A tyrosine near the N terminus stands out on a largely helical site of the target, an addiction module antidote protein from Cyanophyceae. Nothing here is measured: all structures and effects on binding are computed.

Target: MPTESYDDILVEELCDVEVAADYLSAAIEGGNVAEFLMALRYVADAHGGVGILAEITDLNRQSLYKMLSEHGNPTLINLIAVLKSVGLTLTVKPIESNAA

Starting minibinder: MDELEKEFEEKLDELSDYISDEERKKFLEGFKDLSIAGKFHVLIQLRLALKRGDPEKGVKKLELIFKAVQ

A model of the two together, with the target as the first chain:
Amino acid sequence: MPTESYDDILVEELCDVEVAADYLSAAIEGGNVAEFLMALRYVADAHGGVGILAEITDLNRQSLYKMLSEHGNPTLINLIAVLKSVGLTLTVKPIESNAA
Amino acid sequence: MDELEKEFEEKLDELSDYISDEERKKFLEGFKDLSIAGKFHVLIQLRLALKRGDPEKGVKKLELIFKAVQ
């Protein structure tokens, strides 16, 4: 019960695309794919749920559920499609290193 | 050692000025009992709070999350 209340607050916050971007960026910093996929599932839930995203991306609903699970392994193409469906894109930046 | 627990300990050390030693112990024990999704959620929120220079928001998020699972 209390867990449901916090999940509702989080999902409401993730409706803001800037918040969702920060959340996903913080998740990927952990270096754990399961963590990132869990975070992406919460973002998907905020943007209409996996069912609606399956329709927008024209992906099989079952495949989308599976790829956003803790053991998922989305293709890059499918990951990009899901992110675009919620108004997000990927960028690549150099790894910061100590100047010396 | 559990990589998630190790990161959580490190984040709590960064929050040491905002939590008591007793609270730190309670958070560490509570973290062990969280589901994998709960552990991820806690870490994500702490990374965000510390990245933004807002450790008090990080403590507030911890309190909300751990209250919700009790």

The binder's third helix lays F40, H41, I44 and L48 across a target surface that includes Y6, Y23, A26 and M38, while its fourth helix also touches Y6. Basic binder residues pair with the target's E13, D22, E29 and E35. Each design modifies the template, meaning the best binder so far.

## Design 1

Does L48Y/K67F disrupt the binder's association with the target?

Prediction: Yes, severely. Binder L48 rests against target D22, Y23 and A26, whereas K67, in helix 4, has no lasting contact. The variant cannot be placed reliably. Tyrosine may be too bulky at 48, but neither substitution is tested alone.

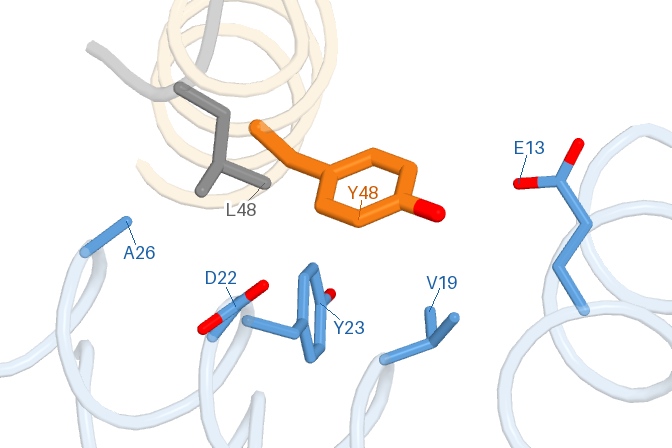
L48Y, with the old side chain gray, the new one orange, and target E13, V19, D22, Y23 and A26 blue. Here and below, any dashes link polar atoms that lie close in one sampled model; only those that persist from model to model count as bonds in the text.

## Design 2

Is binding to the target enhanced by R47K?

Prediction: No, it is greatly diminished. In helix 3, R47 forms a salt bridge with target E35 and lies against A26, hydrogen-bonding to its backbone. Lysine keeps the charge yet yields no dependable complex, suggesting that arginine's branched guanidinium group is needed to engage both partners.

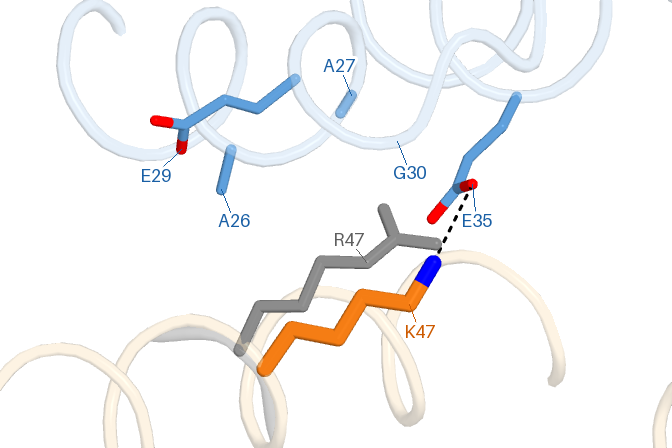
R47K beside target A26 and E35.

## Design 3

Does the R47Y variant bind more tightly than the template?

Prediction: No, far less tightly. No convincing binding arrangement emerges. Tyrosine can donate a hydrogen bond, but its neutral ring presumably cannot replace arginine's pairing with target E35.

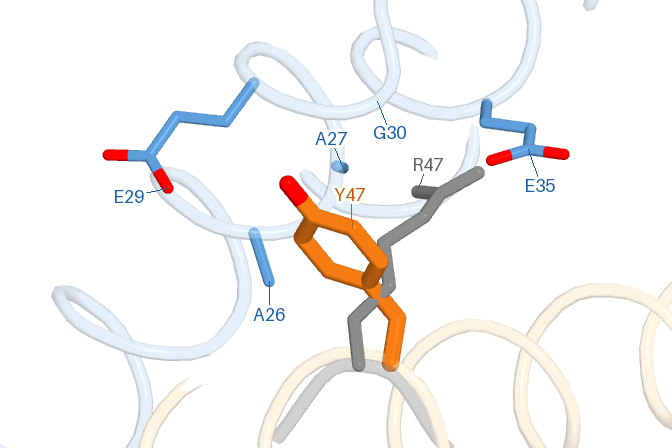
R47Y near target A26, E29 and E35.

## Design 4

Does H41F/I44L/L48I disrupt association?

Prediction: Yes, badly. Binder H41 hydrogen-bonds to target Y6 and Y23, I44 nestles against Y23, A27 and E35, and L48 covers the neighbouring patch. The variant's position is uncertain. Phenylalanine cannot make histidine's hydrogen bonds, and the altered branching at 44 and 48 may fit poorly, but these effects cannot be separated.

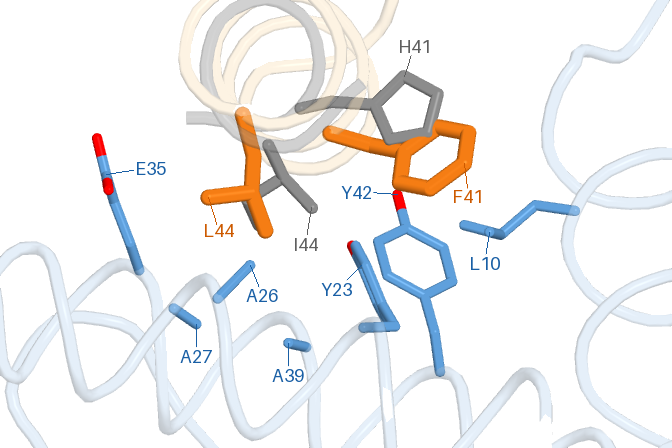
I44L and H41F among target L10, Y23, A27, E35 and Y42.

## Design 5

Is binding enhanced by Q45E?

Prediction: Yes, greatly. Q45, in helix 3, only grazes target Y6, L10 and Y23. Glutamate sits against Y6 and hydrogen-bonds to it. A carboxylate is a strong acceptor for a tyrosine hydroxyl, which plausibly outweighs repulsion from nearby target E13. This design becomes the template.

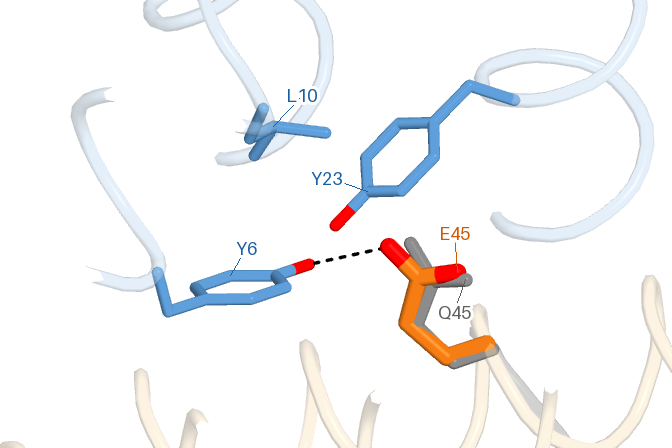
Q45E with target Y6, L10 and Y23.

## Design 6

Does the E45R variant bind more tightly than the template?

Prediction: No, much less tightly. Arginine might seem a good partner for target E13, but the complex is no longer modelled with confidence. Losing the acceptor that faces target Y6 is a likely cause.

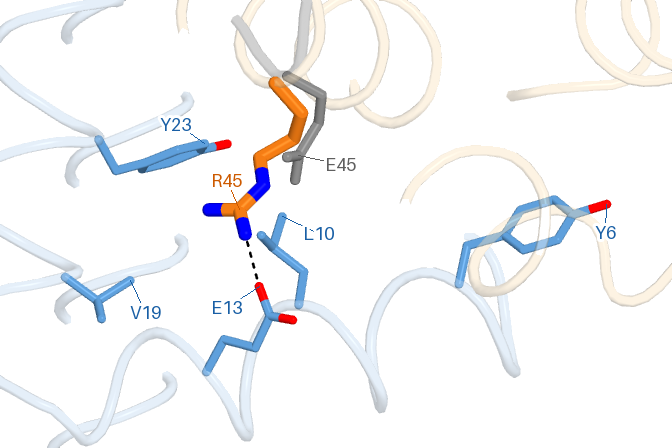
E45R near target Y6, E13 and Y23.

## Design 7

Does R47L disrupt association?

Prediction: Yes, severely. The binder finds no clear seat on the target. Leucine can neither pair with target E35 nor hydrogen-bond to the A26 backbone through its side chain. Together with the lysine and tyrosine results, this suggests that both charge and shape matter here.

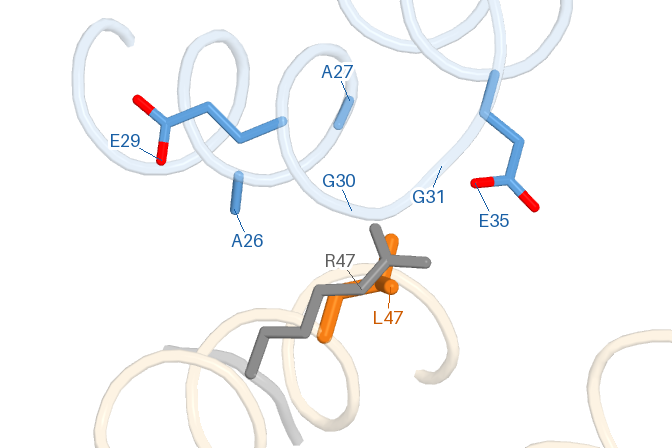
R47L alongside target A26, G30 and E35.

## Design 8

Is binding enhanced by F40M/K51M?

Prediction: No, it falls sharply. At 40, methionine keeps phenylalanine's contacts with target A34 and E35 but loses N32 and M38. At 51, a salt bridge to target E29 gives way to packing against D22, S25 and A26. Binder L48 also leaves target A26, and L64 leaves I9. Either the missing ring or the missing charge could be responsible.

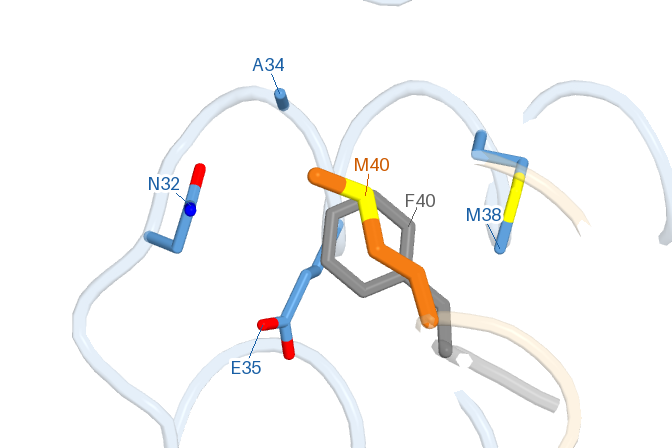
F40M against target N32, A34, E35 and M38.

## Design 9

Does the A37S/F40E/I44N variant bind more tightly than the template?

Prediction: No, far less tightly. Binder A37 only brushes target M38, but F40 and I44 form much of helix 3's nonpolar face. With all three polar, no trustworthy complex results. Lost hydrophobic packing and a new negative charge near target E35 may both contribute.

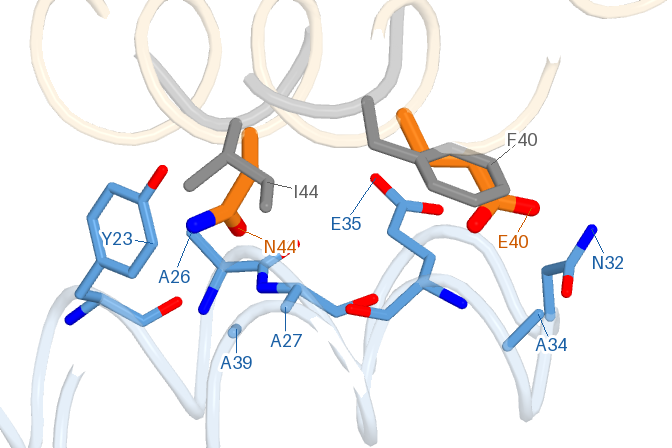
I44N and F40E, overlaid on the template's pose, near target Y23, A27, A34 and E35.

## Design 10

Does R52V disrupt association?

Prediction: No, association is essentially unaffected. Helix 3 loses its salt bridge to target D22, and valine makes no persistent contact in return. That pairing appears dispensable, perhaps because water competes for it. The template keeps R52.

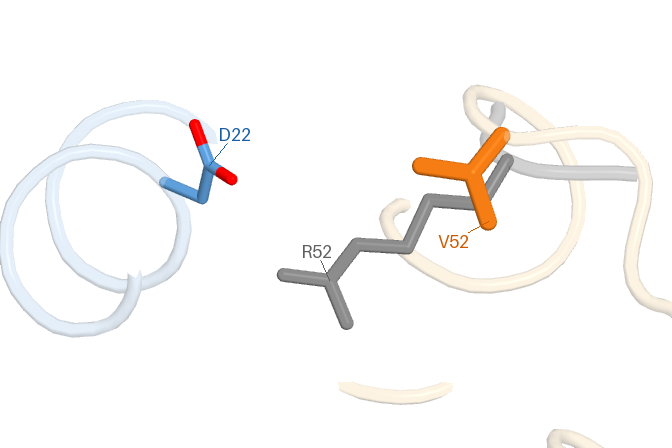
R52V beside target D22.

## Design 11

Is binding enhanced by E45K/R47A/L48I?

Prediction: No, it is much diminished. The substitutions remove the binder's acceptor for target Y6 and its link to A26 and E35, and reshape the packing against Y23. The variant has no reliable placement. Earlier single substitutions suggest that losing either E45 or R47 could suffice.

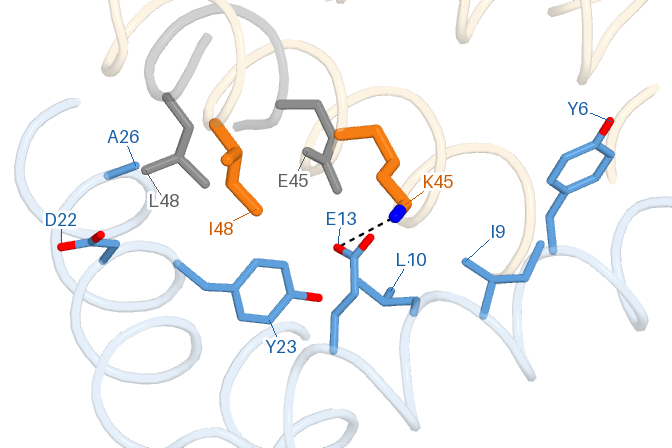
E45K and L48I with target Y6, E13, Y23 and A26.

## Design 12

Does the A37N/K61R/V69A variant bind more tightly than the template?

Prediction: Yes, more tightly. N37 settles against target M38, which alanine scarcely reaches. In helix 4, R61 keeps lysine's salt bridge to target E13 and adds packing against Y6, although L64 loses touch with I9. Position 69 has no stable contact before or after. The added packing may explain the gain, but no substitution is isolated. All three enter the template.

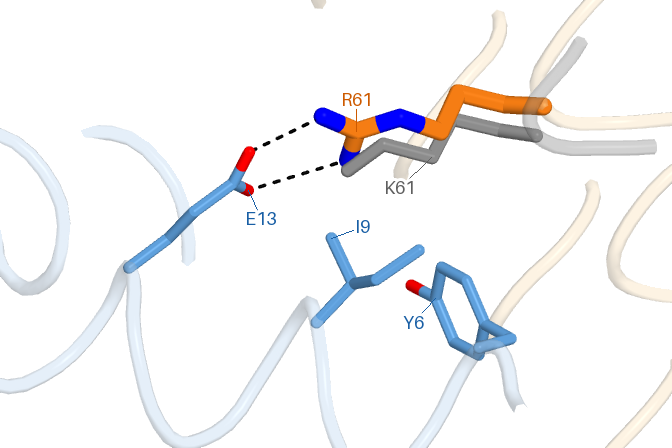
K61R near target Y6, I9 and E13.

## Design 13

Does H41I/E45W/R61A disrupt association?

Prediction: Yes, strongly. In this template, H41 hydrogen-bonds to target Y23 and Y42, and E45 to Y6. Their replacements offer only packing, I41 against Y6, L10 and Y42, and W45 against L10 and E13. A61 gives up both the E13 salt bridge and the Y6 contact, while binder F40 and L48 lose some packing. Nonpolar contact apparently cannot compensate for these combined losses.

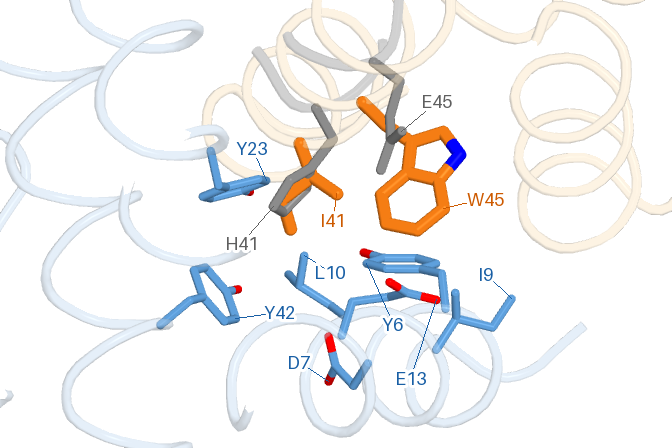
H41I and E45W among target Y6, L10, E13, Y23 and Y42.

## Design 14

Is binding enhanced by F40N/R52A/R61F?

Prediction: No, it is greatly diminished. The binder loses the ring covering target A34 and M38, plus the charges facing D22 and E13, and its position becomes uncertain. Since R52V is tolerated, the substitutions at 40 and 61 are the likelier causes.

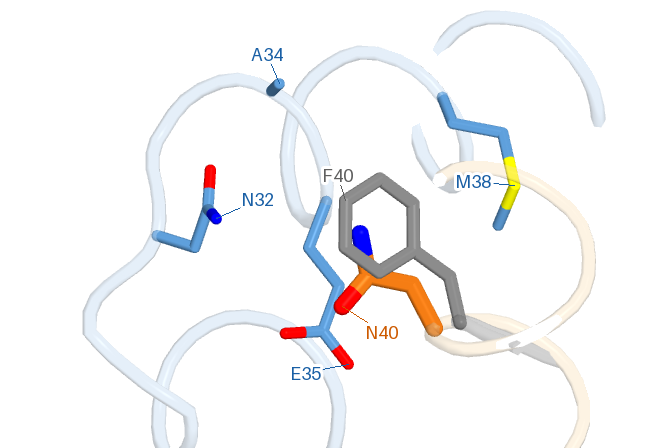
F40N, overlaid on the template's pose, with target N32, A34, E35 and M38.

## Design 15

Does the E45V variant bind more tightly than the template?

Prediction: No, much less tightly. Valine still touches target Y6 but cannot hydrogen-bond to it, and a new salt bridge from binder K57 to target E13 does not make up the difference. This points to the hydrogen bond as glutamate's main contribution.

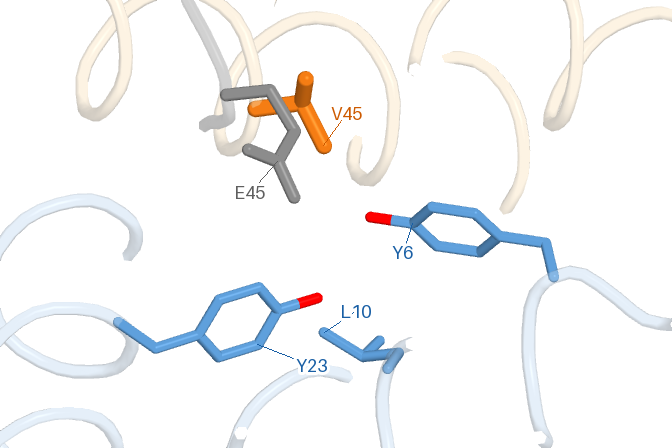
E45V beside target Y6, L10 and Y23.

## Design 16

Does D2T/A68S disrupt association?

Prediction: No, association is promoted. Unlike alanine, S68 in helix 4 lies against target S5 and Y6 and hydrogen-bonds to the Y6 backbone. Binder L64 gains contact with Y6 and I9, while R61 leaves Y6. Position 2, in helix 1, has no regular contact either way, so serine's hydroxyl is a plausible cause, though untested alone. Both substitutions are kept.

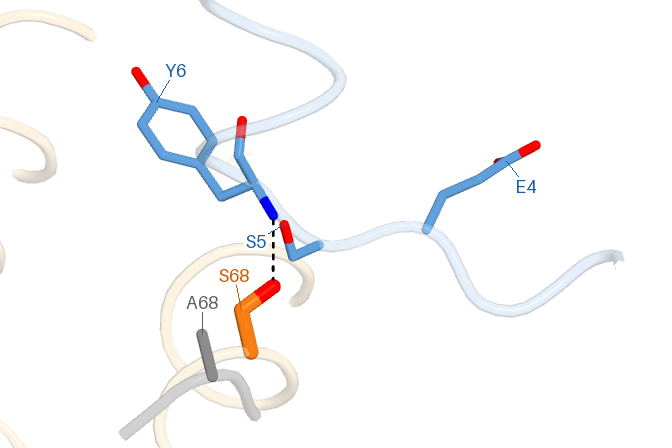
A68S next to target E4, S5 and Y6.

## What this target wants

The best design is D2T/A37N/Q45E/K61R/A68S/V69A, predicted to bind far better than the starting binder.

Final sequence: MTELEKEFEEKLDELSDYISDEERKKFLEGFKDLSINGKFHVLIELRLALKRGDPEKGVKRLELIFKSAQ

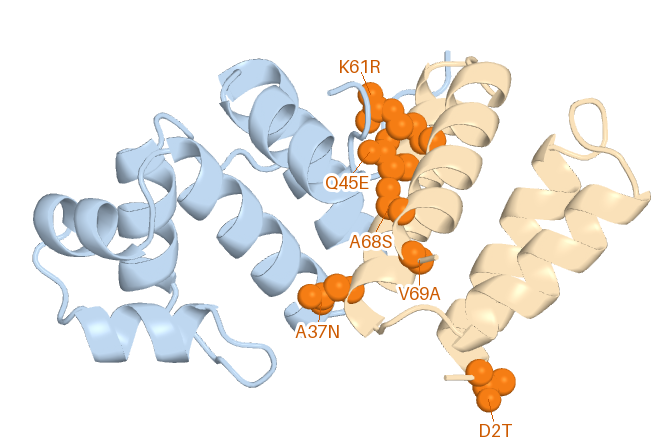
The final complex, with the target pale blue, the binder pale orange, and side chains that differ from the start as orange spheres.

The predictions favor an interface carried by binder helix 3. The clearest preferences are glutamate at 45, accepting a hydrogen bond from target Y6, and arginine at 47, joining target E35 to the A26 backbone. Combined substitutions suggest keeping an aromatic F40 over target M38, a hydrogen-bonding H41 among the target's tyrosines, and aliphatic I44 and L48 against Y23.

Also favored, though only tested in combination, are binder N37 against target M38 and, in helix 4, R61 facing E13 and a small hydroxyl at 68 reaching the Y6 backbone. Position 52 tolerates losing its charge. The predictions argue against basic or nonpolar residues at 45, replacing R47 even with lysine, and making positions 40 and 44 polar.